Designing a minibinder against a Sphingomonadales cytochrome c

This site on a Sphingomonadales cytochrome c posed two chemical problems at once. A binder had to cover a helical surface of aromatic rings and glycines, and also fit neighbouring strands where aliphatic side chains lay among polar and charged ones.

Target sequence: MIKFLPLRASRIALLPLLTLAACSSEPEAADLPYGTVQQMMANEVQPTTDIYWGAVRFESRLEPDGSVVEEEFEPRTDADWAKLVEAARKLQGFARDLQSEGYAKGRGDDWPVFANALEEVSKKAEQAALDQDPDAVFEVGGTVYNVCSACHQMYPPAQLEAATGDARST

Starting binder, 86 residues: MSGWEEFGKYQMYSDLAELFLEYLKEYKEENPDIETISNKKLADLAKEFAEENDLDLDDNDIANILRISWKEKGIPLNDPRLDSFL

Modelled complex:
Amino acid sequence: MIKFLPLRASRIALLPLLTLAACSSEPEAADLPYGTVQQMMANEVQPTTDIYWGAVRFESRLEPDGSVVEEEFEPRTDADWAKLVEAARKLQGFARDLQSEGYAKGRGDDWPVFANALEEVSKKAEQAALDQDPDAVFEVGGTVYNVCSACHQMYPPAQLEAATGDARST
Amino acid sequence: MSGWEEFGKYQMYSDLAELFLEYLKEYKEENPDIETISNKKLADLAKEFAEENDLDLDDNDIANILRISWKEKGIPLNDPRLDSFL
């Protein structure tokens, strides 16, 4: 009486389960229009946000007599302001794309909360640029920074460093 | 410098300005008769503050700490009145 066959027969019976595992609906790279999240942050979000953040700047220098000189830089032309409006609109688009299934899947319930916060602050960033209000642009820029910082505490940017072989550029 | 790095540095300068304002309180307590301070002396105090805390700060860093210290107190840049910081 062959009592040792059941162990090997049960291994054969598991073959149907392997086909179910092969049908995983995990998103492919082609469903990620900006590549990985790390690539999207490095190649799209950061350069776009840097356009907005670079618009209103303060430079301070210490003079030999110990006095401080401050210079403010702000947009000057309608073309300068249009670049900020475009950057803010791009950020709104990225915020919506971060909520897509390809980017949001497997990242938990906080991911869409942060992405929605980015969308909302990016709408305010657009309005500040449409108003051509440099004080509002600087203030909203700080709010954008705070949203990015809060998200990066939950989802650390260290995940971006491997995309081009330069892990520590920032 | 990226905008991210610029806003991160601004936050650092804001924190250091708060600590520097406390350093000035201590200086005034040790020197109660001083009502005004030259810009040169104030900048030197900021450099001494940095050295005592093992901070590697350049002149631009010192300028930003001073600028934020004046703005936090709501006083003009280069105001010579020491009591205005207190």

All structures and binding outcomes described here were computed predictions, and none was measured.

At the start, Trp4 and Phe7 on the binder's first helix lay against target Trp53 and Tyr145. Its second and third helices and a following loop met the target's strands and turn, from Ser60 to Glu70. Every replacement below was made in the binder, on the running best at the time.

1. The first design carried p.Gly3His/p.Glu6Arg in helix 1. The Gly3 backbone had hydrogen-bonded to target Asp50, and Glu6 had only grazed target Arg57. Predicted affinity rose sharply, and this became the running best. His3 rested against target Asp50, Trp53 and Gly54, while Arg6 lay along target Arg57 and bonded to the Trp53 backbone. The added contact probably outweighed a lost hydrogen bond from binder Asn64 to target Ser60, though neither replacement could be credited alone.

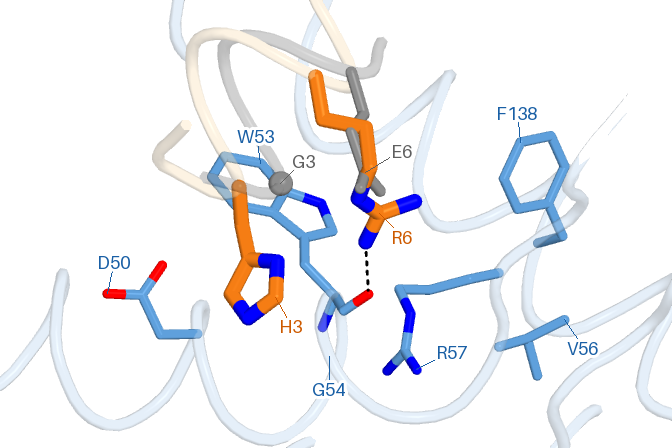
The p.Gly3His/p.Glu6Arg replacements near target Asp50, Trp53, Gly54 and Arg57, with old side chains gray, new ones orange and target residues blue. Only one of the repeated predictions is pictured each time, with dashes for its possible hydrogen bonds; a bond that most other predictions lack is treated as absent in the text.

2. Next came p.Phe7His/p.Asn64Leu/p.Asn78Arg. Phe7 had sat among target Trp53, Phe138, Gly141, Gly142 and Tyr145. Asn64 in helix 3 had brushed target Ser60, and loop residue Asn78 had touched target Ser67 and bonded to the Val68 backbone. The predicted effect was strongly negative. No reliable binding arrangement emerged, perhaps because aromatic packing and a backbone hydrogen bond were disturbed together.

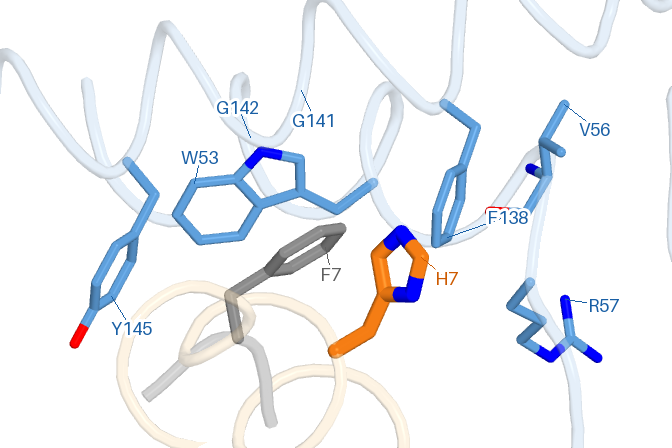
The p.Phe7His replacement among target Trp53, Phe138 and Tyr145.

3. In p.Arg6Ser/p.Asn60Phe/p.Leu77Ile, the arginine had engaged target Trp53 and Arg57, Asn60 in helix 3 had skimmed target Ser60 and Arg61, and Leu77 in the loop had touched target Glu70. This design was predicted to bind far more weakly. Its placement was uncertain. Serine probably lacked arginine's reach, but the other replacements may also have contributed.

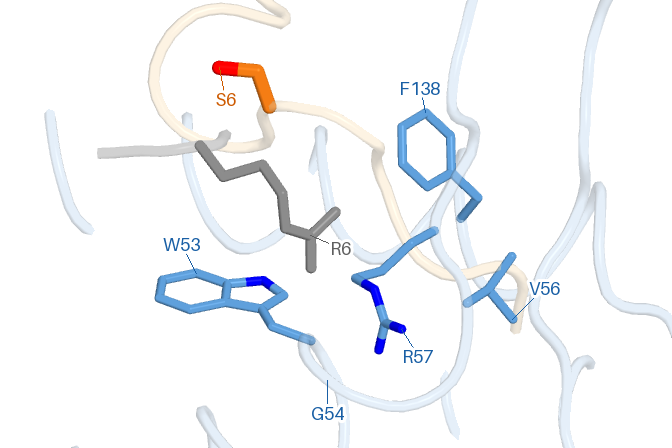
The p.Arg6Ser replacement beside target Trp53 and Arg57.

4. The single replacement p.Tyr10Phe removed the hydroxyl from a helix 1 ring that leaned on target Phe138. Predicted affinity fell steeply. Phe10 still met that residue, and binder Asn64 regained its bond to target Ser60. The hydroxyl therefore seemed to matter, although these contacts did not explain why.

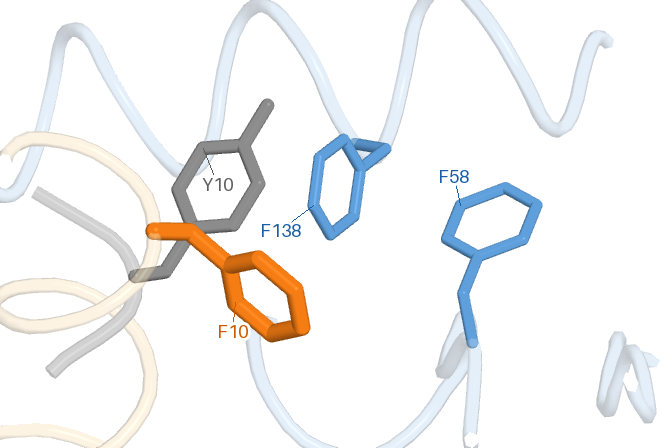
The p.Tyr10Phe replacement with target Phe58 and Phe138.

5. The pair p.Asn39Ser/p.Ala63Trp altered helices 2 and 3. Asn39 had touched target Gly66 and Ser67, while Ala63 had nestled against target Ser60, Arg61, Leu62 and Val68. The modelled interface deteriorated badly. The binder had no convincing position, plausibly because an indole could not fit where a methyl group had been.

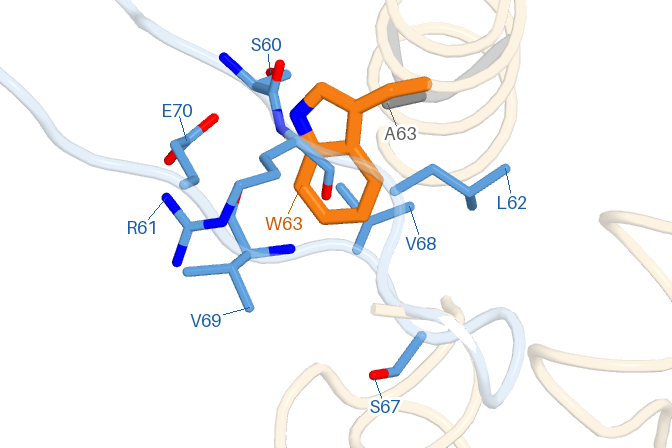
The p.Ala63Trp replacement near target Ser60, Arg61, Leu62 and Val68.

6. With p.Lys71Arg, helix 3 kept its positive charge where lysine, in the running best, formed a salt bridge with target Asp135. The predicted effect was negative. Arg71 kept the bridge and reached target Phe58, and binder Tyr10 and Asn64 gained hydrogen bonds. However, binder Arg6 lost its bond to target Trp53 and sat close to the like charge of target Arg57, which may have outweighed those gains.

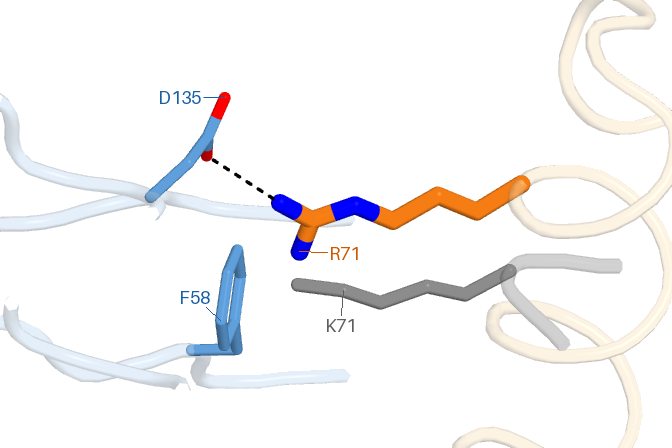
The p.Lys71Arg replacement with target Phe58 and Asp135.

7. The next design combined p.Tyr10Gln/p.Asp59Ile. Tyr10 had contacted target Phe138, and Asp59 in helix 3 had contacted target Leu62. Together the replacements were predicted to diminish binding greatly. No dependable complex was obtained. A need for tyrosine at position 10 would fit both this result and design 4, although Ile59 was not tested separately.

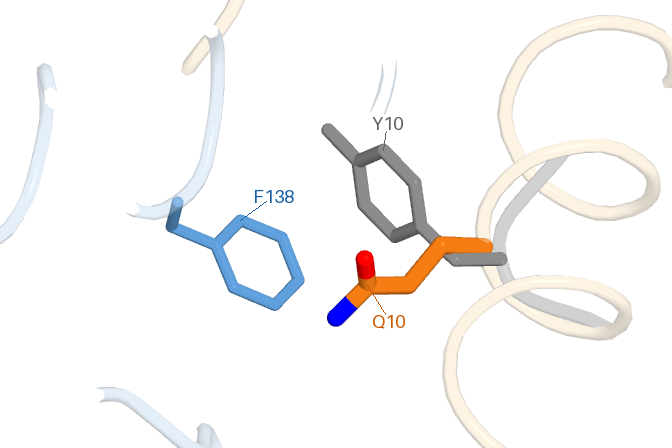
The p.Tyr10Gln replacement beside target Phe138.

8. The replacement p.Phe7Tyr added a hydroxyl to the ring lying over target Gly141 and Gly142, among Trp53, Phe138 and Tyr145. The modelled interface improved, and Tyr7 joined the running best. The ring kept the same neighbours, while binder Asn64 recovered its bond to target Ser60. That bond had also appeared in poorer designs, so the contacts offered no clear explanation.

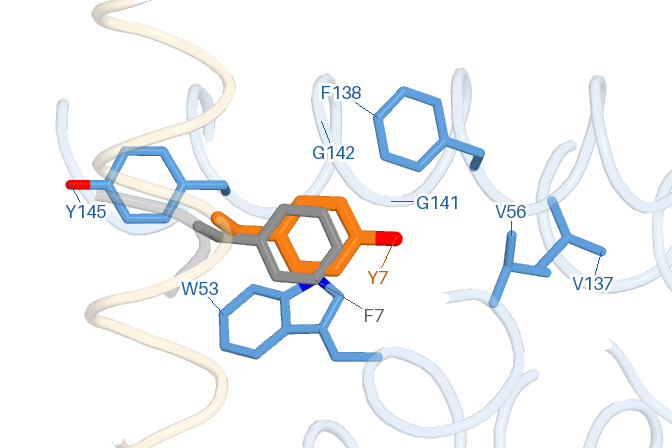
The p.Phe7Tyr replacement among target Trp53, Phe138, Gly141, Gly142 and Tyr145.

9. Three basic residues changed in p.Arg6Glu/p.Arg67Lys/p.Lys71Glu. Arg6 had by now bonded to the backbone of target Trp53 and Val56. On helix 3, Arg67 had touched target Phe58 and paired with Glu70, while Lys71 had paired with target Asp135. Predicted affinity fell a long way. The binder moved to a different orientation, with none of the new residues holding a steady contact. The two charge reversals were a likely cause, since glutamate can neither donate arginine's hydrogen bonds nor form a salt bridge with aspartate.

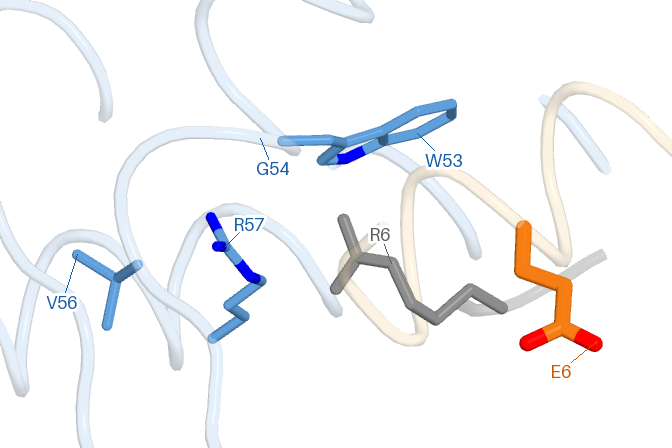
The p.Arg6Glu replacement with target Trp53, Val56 and Arg57.

10. In p.Tyr7Gln, a flexible amide replaced the ring seated among target Trp53, Phe138 and Tyr145. The design was predicted to bind much more weakly. It could not be placed with confidence, suggesting that the ring's packing was important in this version of helix 1, alongside His3 and Trp4.

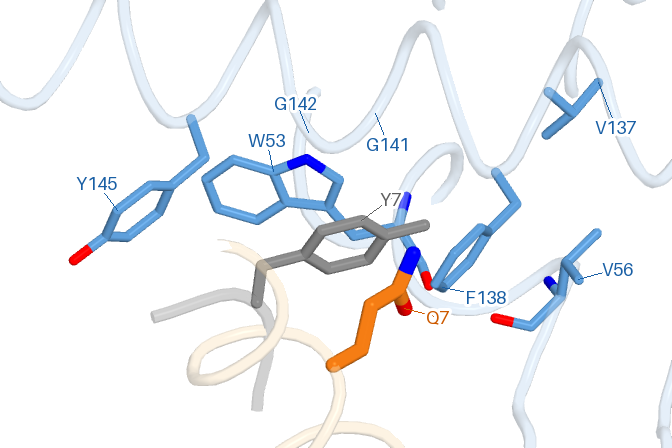
The p.Tyr7Gln replacement near target Trp53, Phe138 and Tyr145.

11. The combination p.Tyr10Arg/p.Ala63Leu/p.Lys71Glu spanned helices 1 and 3. Tyr10 had touched target Phe138 and now also bonded to the Phe58 backbone, Ala63 had fitted against the target strands, and Lys71 had bridged to target Asp135. The modelled interface deteriorated severely. The binder sat differently, and all three positions lacked stable contacts. A lost hydrogen bond, crowding and charge repulsion were each plausible causes.

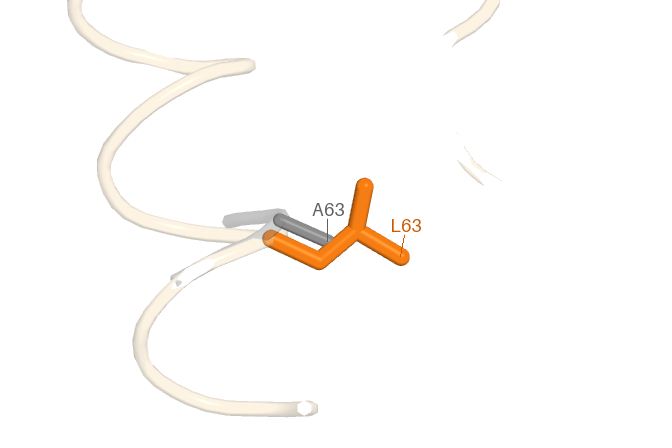
A close view of the binder's p.Ala63Leu replacement.

12. Another design paired p.Trp4Phe/p.Asn39Tyr. Trp4 had spanned target Trp53, Tyr145, Cys148, Ser149 and His152, and Asn39 had met target Gly66 and Ser67. Predicted affinity fell. Tyr39 kept the same partners, but Phe4 reached only target Trp53 and Tyr145. Reduced coverage in this setting may have been responsible, though a cost from Tyr39 could not be excluded.

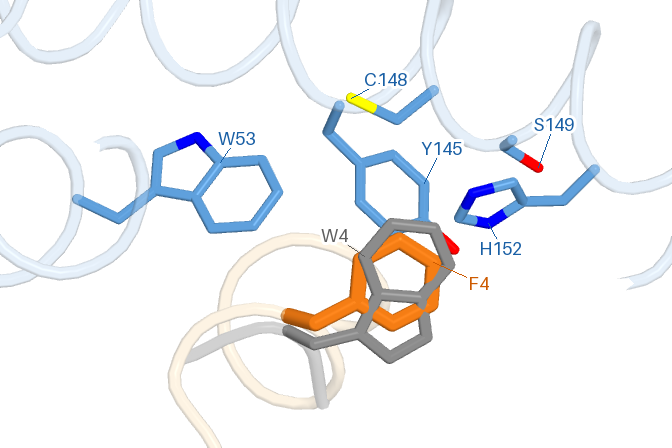
The p.Trp4Phe replacement with target Trp53, Tyr145, Cys148, Ser149 and His152.

13. The replacements p.Lys40Asn/p.Ile62Trp/p.Arg67Gln faced the strands and their turn. Lys40 in helix 2 had shared a backbone hydrogen bond with target Asp65, Ile62 had touched target Leu62, and Arg67 had engaged target Phe58 and Glu70. The predicted effect was heavily negative. With no trustworthy arrangement to inspect, I could only suspect excess bulk at position 62 and the missing charge at 67.

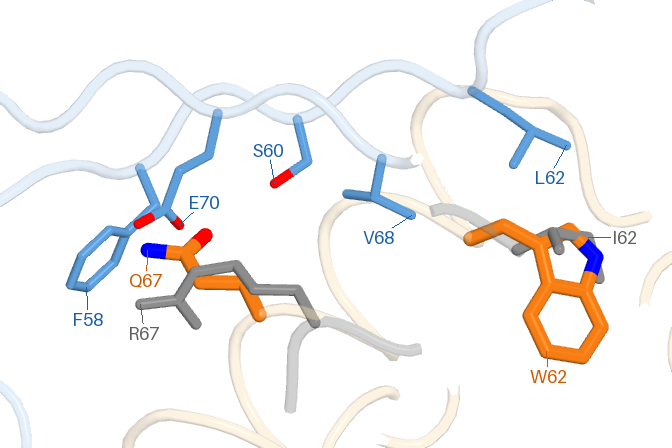
The p.Ile62Trp/p.Arg67Gln replacements near target Phe58, Leu62 and Glu70.

14. In p.Trp4Ile/p.Asp59Tyr, the binder exchanged the indole lying against target Trp53, Tyr145 and His152, along with the aspartate beside target Leu62. This was predicted to diminish binding substantially. The complex was poorly defined. A short, branched side chain may have been a poor substitute for a flat ring, or Tyr59 may have crowded the strand.

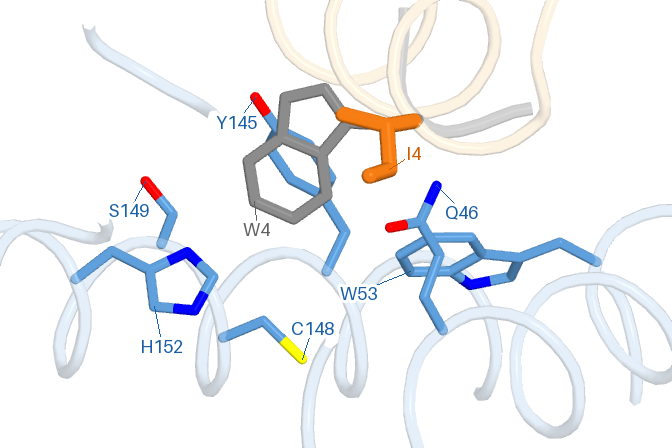
The p.Trp4Ile replacement among target Trp53, Tyr145 and His152.

15. Helix 1 changed at three positions in p.His3Gly/p.Trp4Phe/p.Tyr7Gln. His3 had covered target Asp50, Trp53 and Gly54, while Trp4 and Tyr7 had shared target Trp53 and Tyr145. The design was predicted to bind more tightly and became the running best. Gly3 restored the backbone bond to target Asp50. Phe4 and Gln7 both met target Trp53 and Tyr145, with Phe4 also reaching Cys148 and His152. Binder Tyr10 gained packing against target Arg57 and Phe58, and binder Arg67 gained a salt bridge to target Glu72. The links from binder Gln11 to target Asn146 and binder Lys71 to target Asp135 were lost. Gln7 had fared badly alone, and Phe4 had lost ground alongside Tyr39, so shrinking these neighbours together perhaps let the helix settle differently.

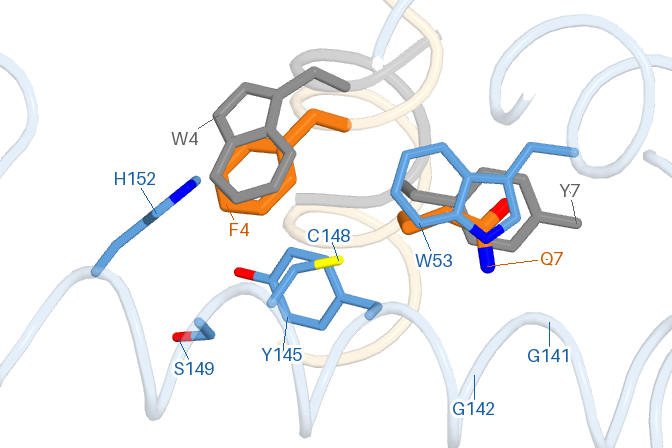
The p.Trp4Phe/p.Tyr7Gln replacements with target Trp53, Tyr145, Cys148 and His152.

16. The pair p.Phe4Trp/p.Gln11Tyr enlarged two helix 1 residues. Phe4 had lain against target Trp53, Tyr145, Cys148 and His152, whereas Gln11 had scarcely reached target Asn146. Predicted affinity fell sharply. No clear binding geometry remained. Tryptophan had suited earlier designs, so either it fitted the altered helix less well or Tyr11 was the obstacle.

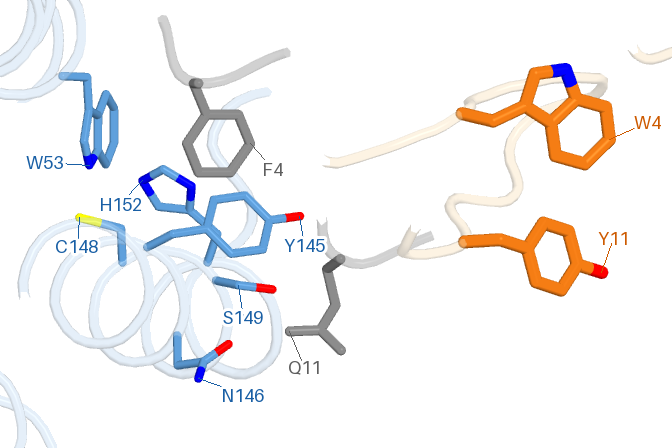
The p.Phe4Trp/p.Gln11Tyr replacements near target Trp53, Tyr145 and Asn146.

17. The replacement p.Asn60His put an imidazole on helix 3, where asparagine had lightly touched target Ser60, Arg61 and Leu62. The modelled interface deteriorated greatly. The binder could no longer be reliably positioned. Such light contacts did not explain so large an effect, though there may have been little room for a ring.

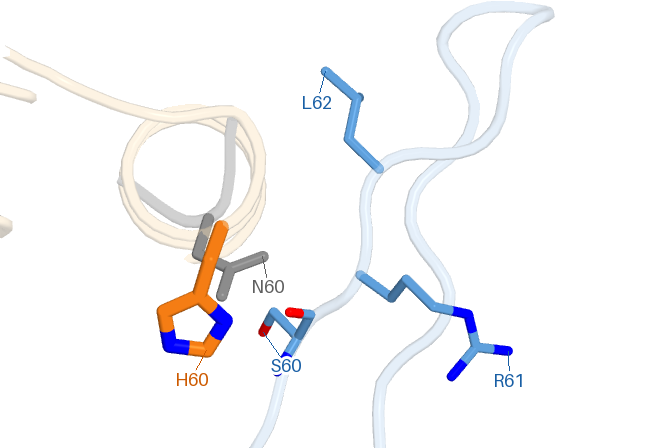
The p.Asn60His replacement beside target Ser60, Arg61 and Leu62.

Design 15 was the best overall and was predicted to bind far more tightly than the starting binder. Its net changes were p.Trp4Phe/p.Glu6Arg/p.Phe7Gln.

Final sequence: MSGFERQGKYQMYSDLAELFLEYLKEYKEENPDIETISNKKLADLAKEFAEENDLDLDDNDIANILRISWKEKGIPLNDPRLDSFL

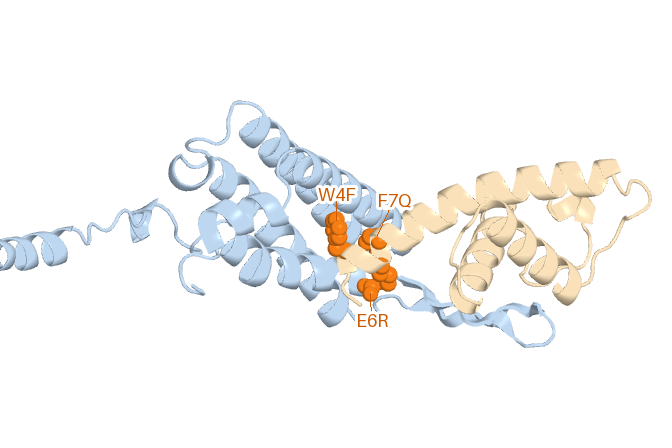
The final complex, with the target pale blue, the binder pale orange and side chains that differ from the start as orange spheres.

On binder helix 1, the predictions favored an aromatic ring at position 4 against target Trp53 and Tyr145, and tyrosine with its hydroxyl at 10, beside target Phe58 and Phe138. Arginine at 6 was present in every improved design, although it was never tested alone. Positions 3, 4 and 7 were best treated as a set: glycine, phenylalanine and glutamine did best together, but position 7 preferred a ring alongside His3 and Trp4.

Against the strands, the predictions favored keeping the binder's small Ala63 and aliphatic Ile62 near target Leu62, with Arg67 and Lys71 facing target Glu70 and Glu72. Binder Lys40 and Asn78 supplied hydrogen bonds to the target backbone, while Leu66 and Trp70, never varied, covered target Val68. Single replacements argued against histidine at 60 and arginine at 71. Combined replacements argued, less decisively, against added bulk at 59, 62 and 63 and against acidic side chains at 6 and 71.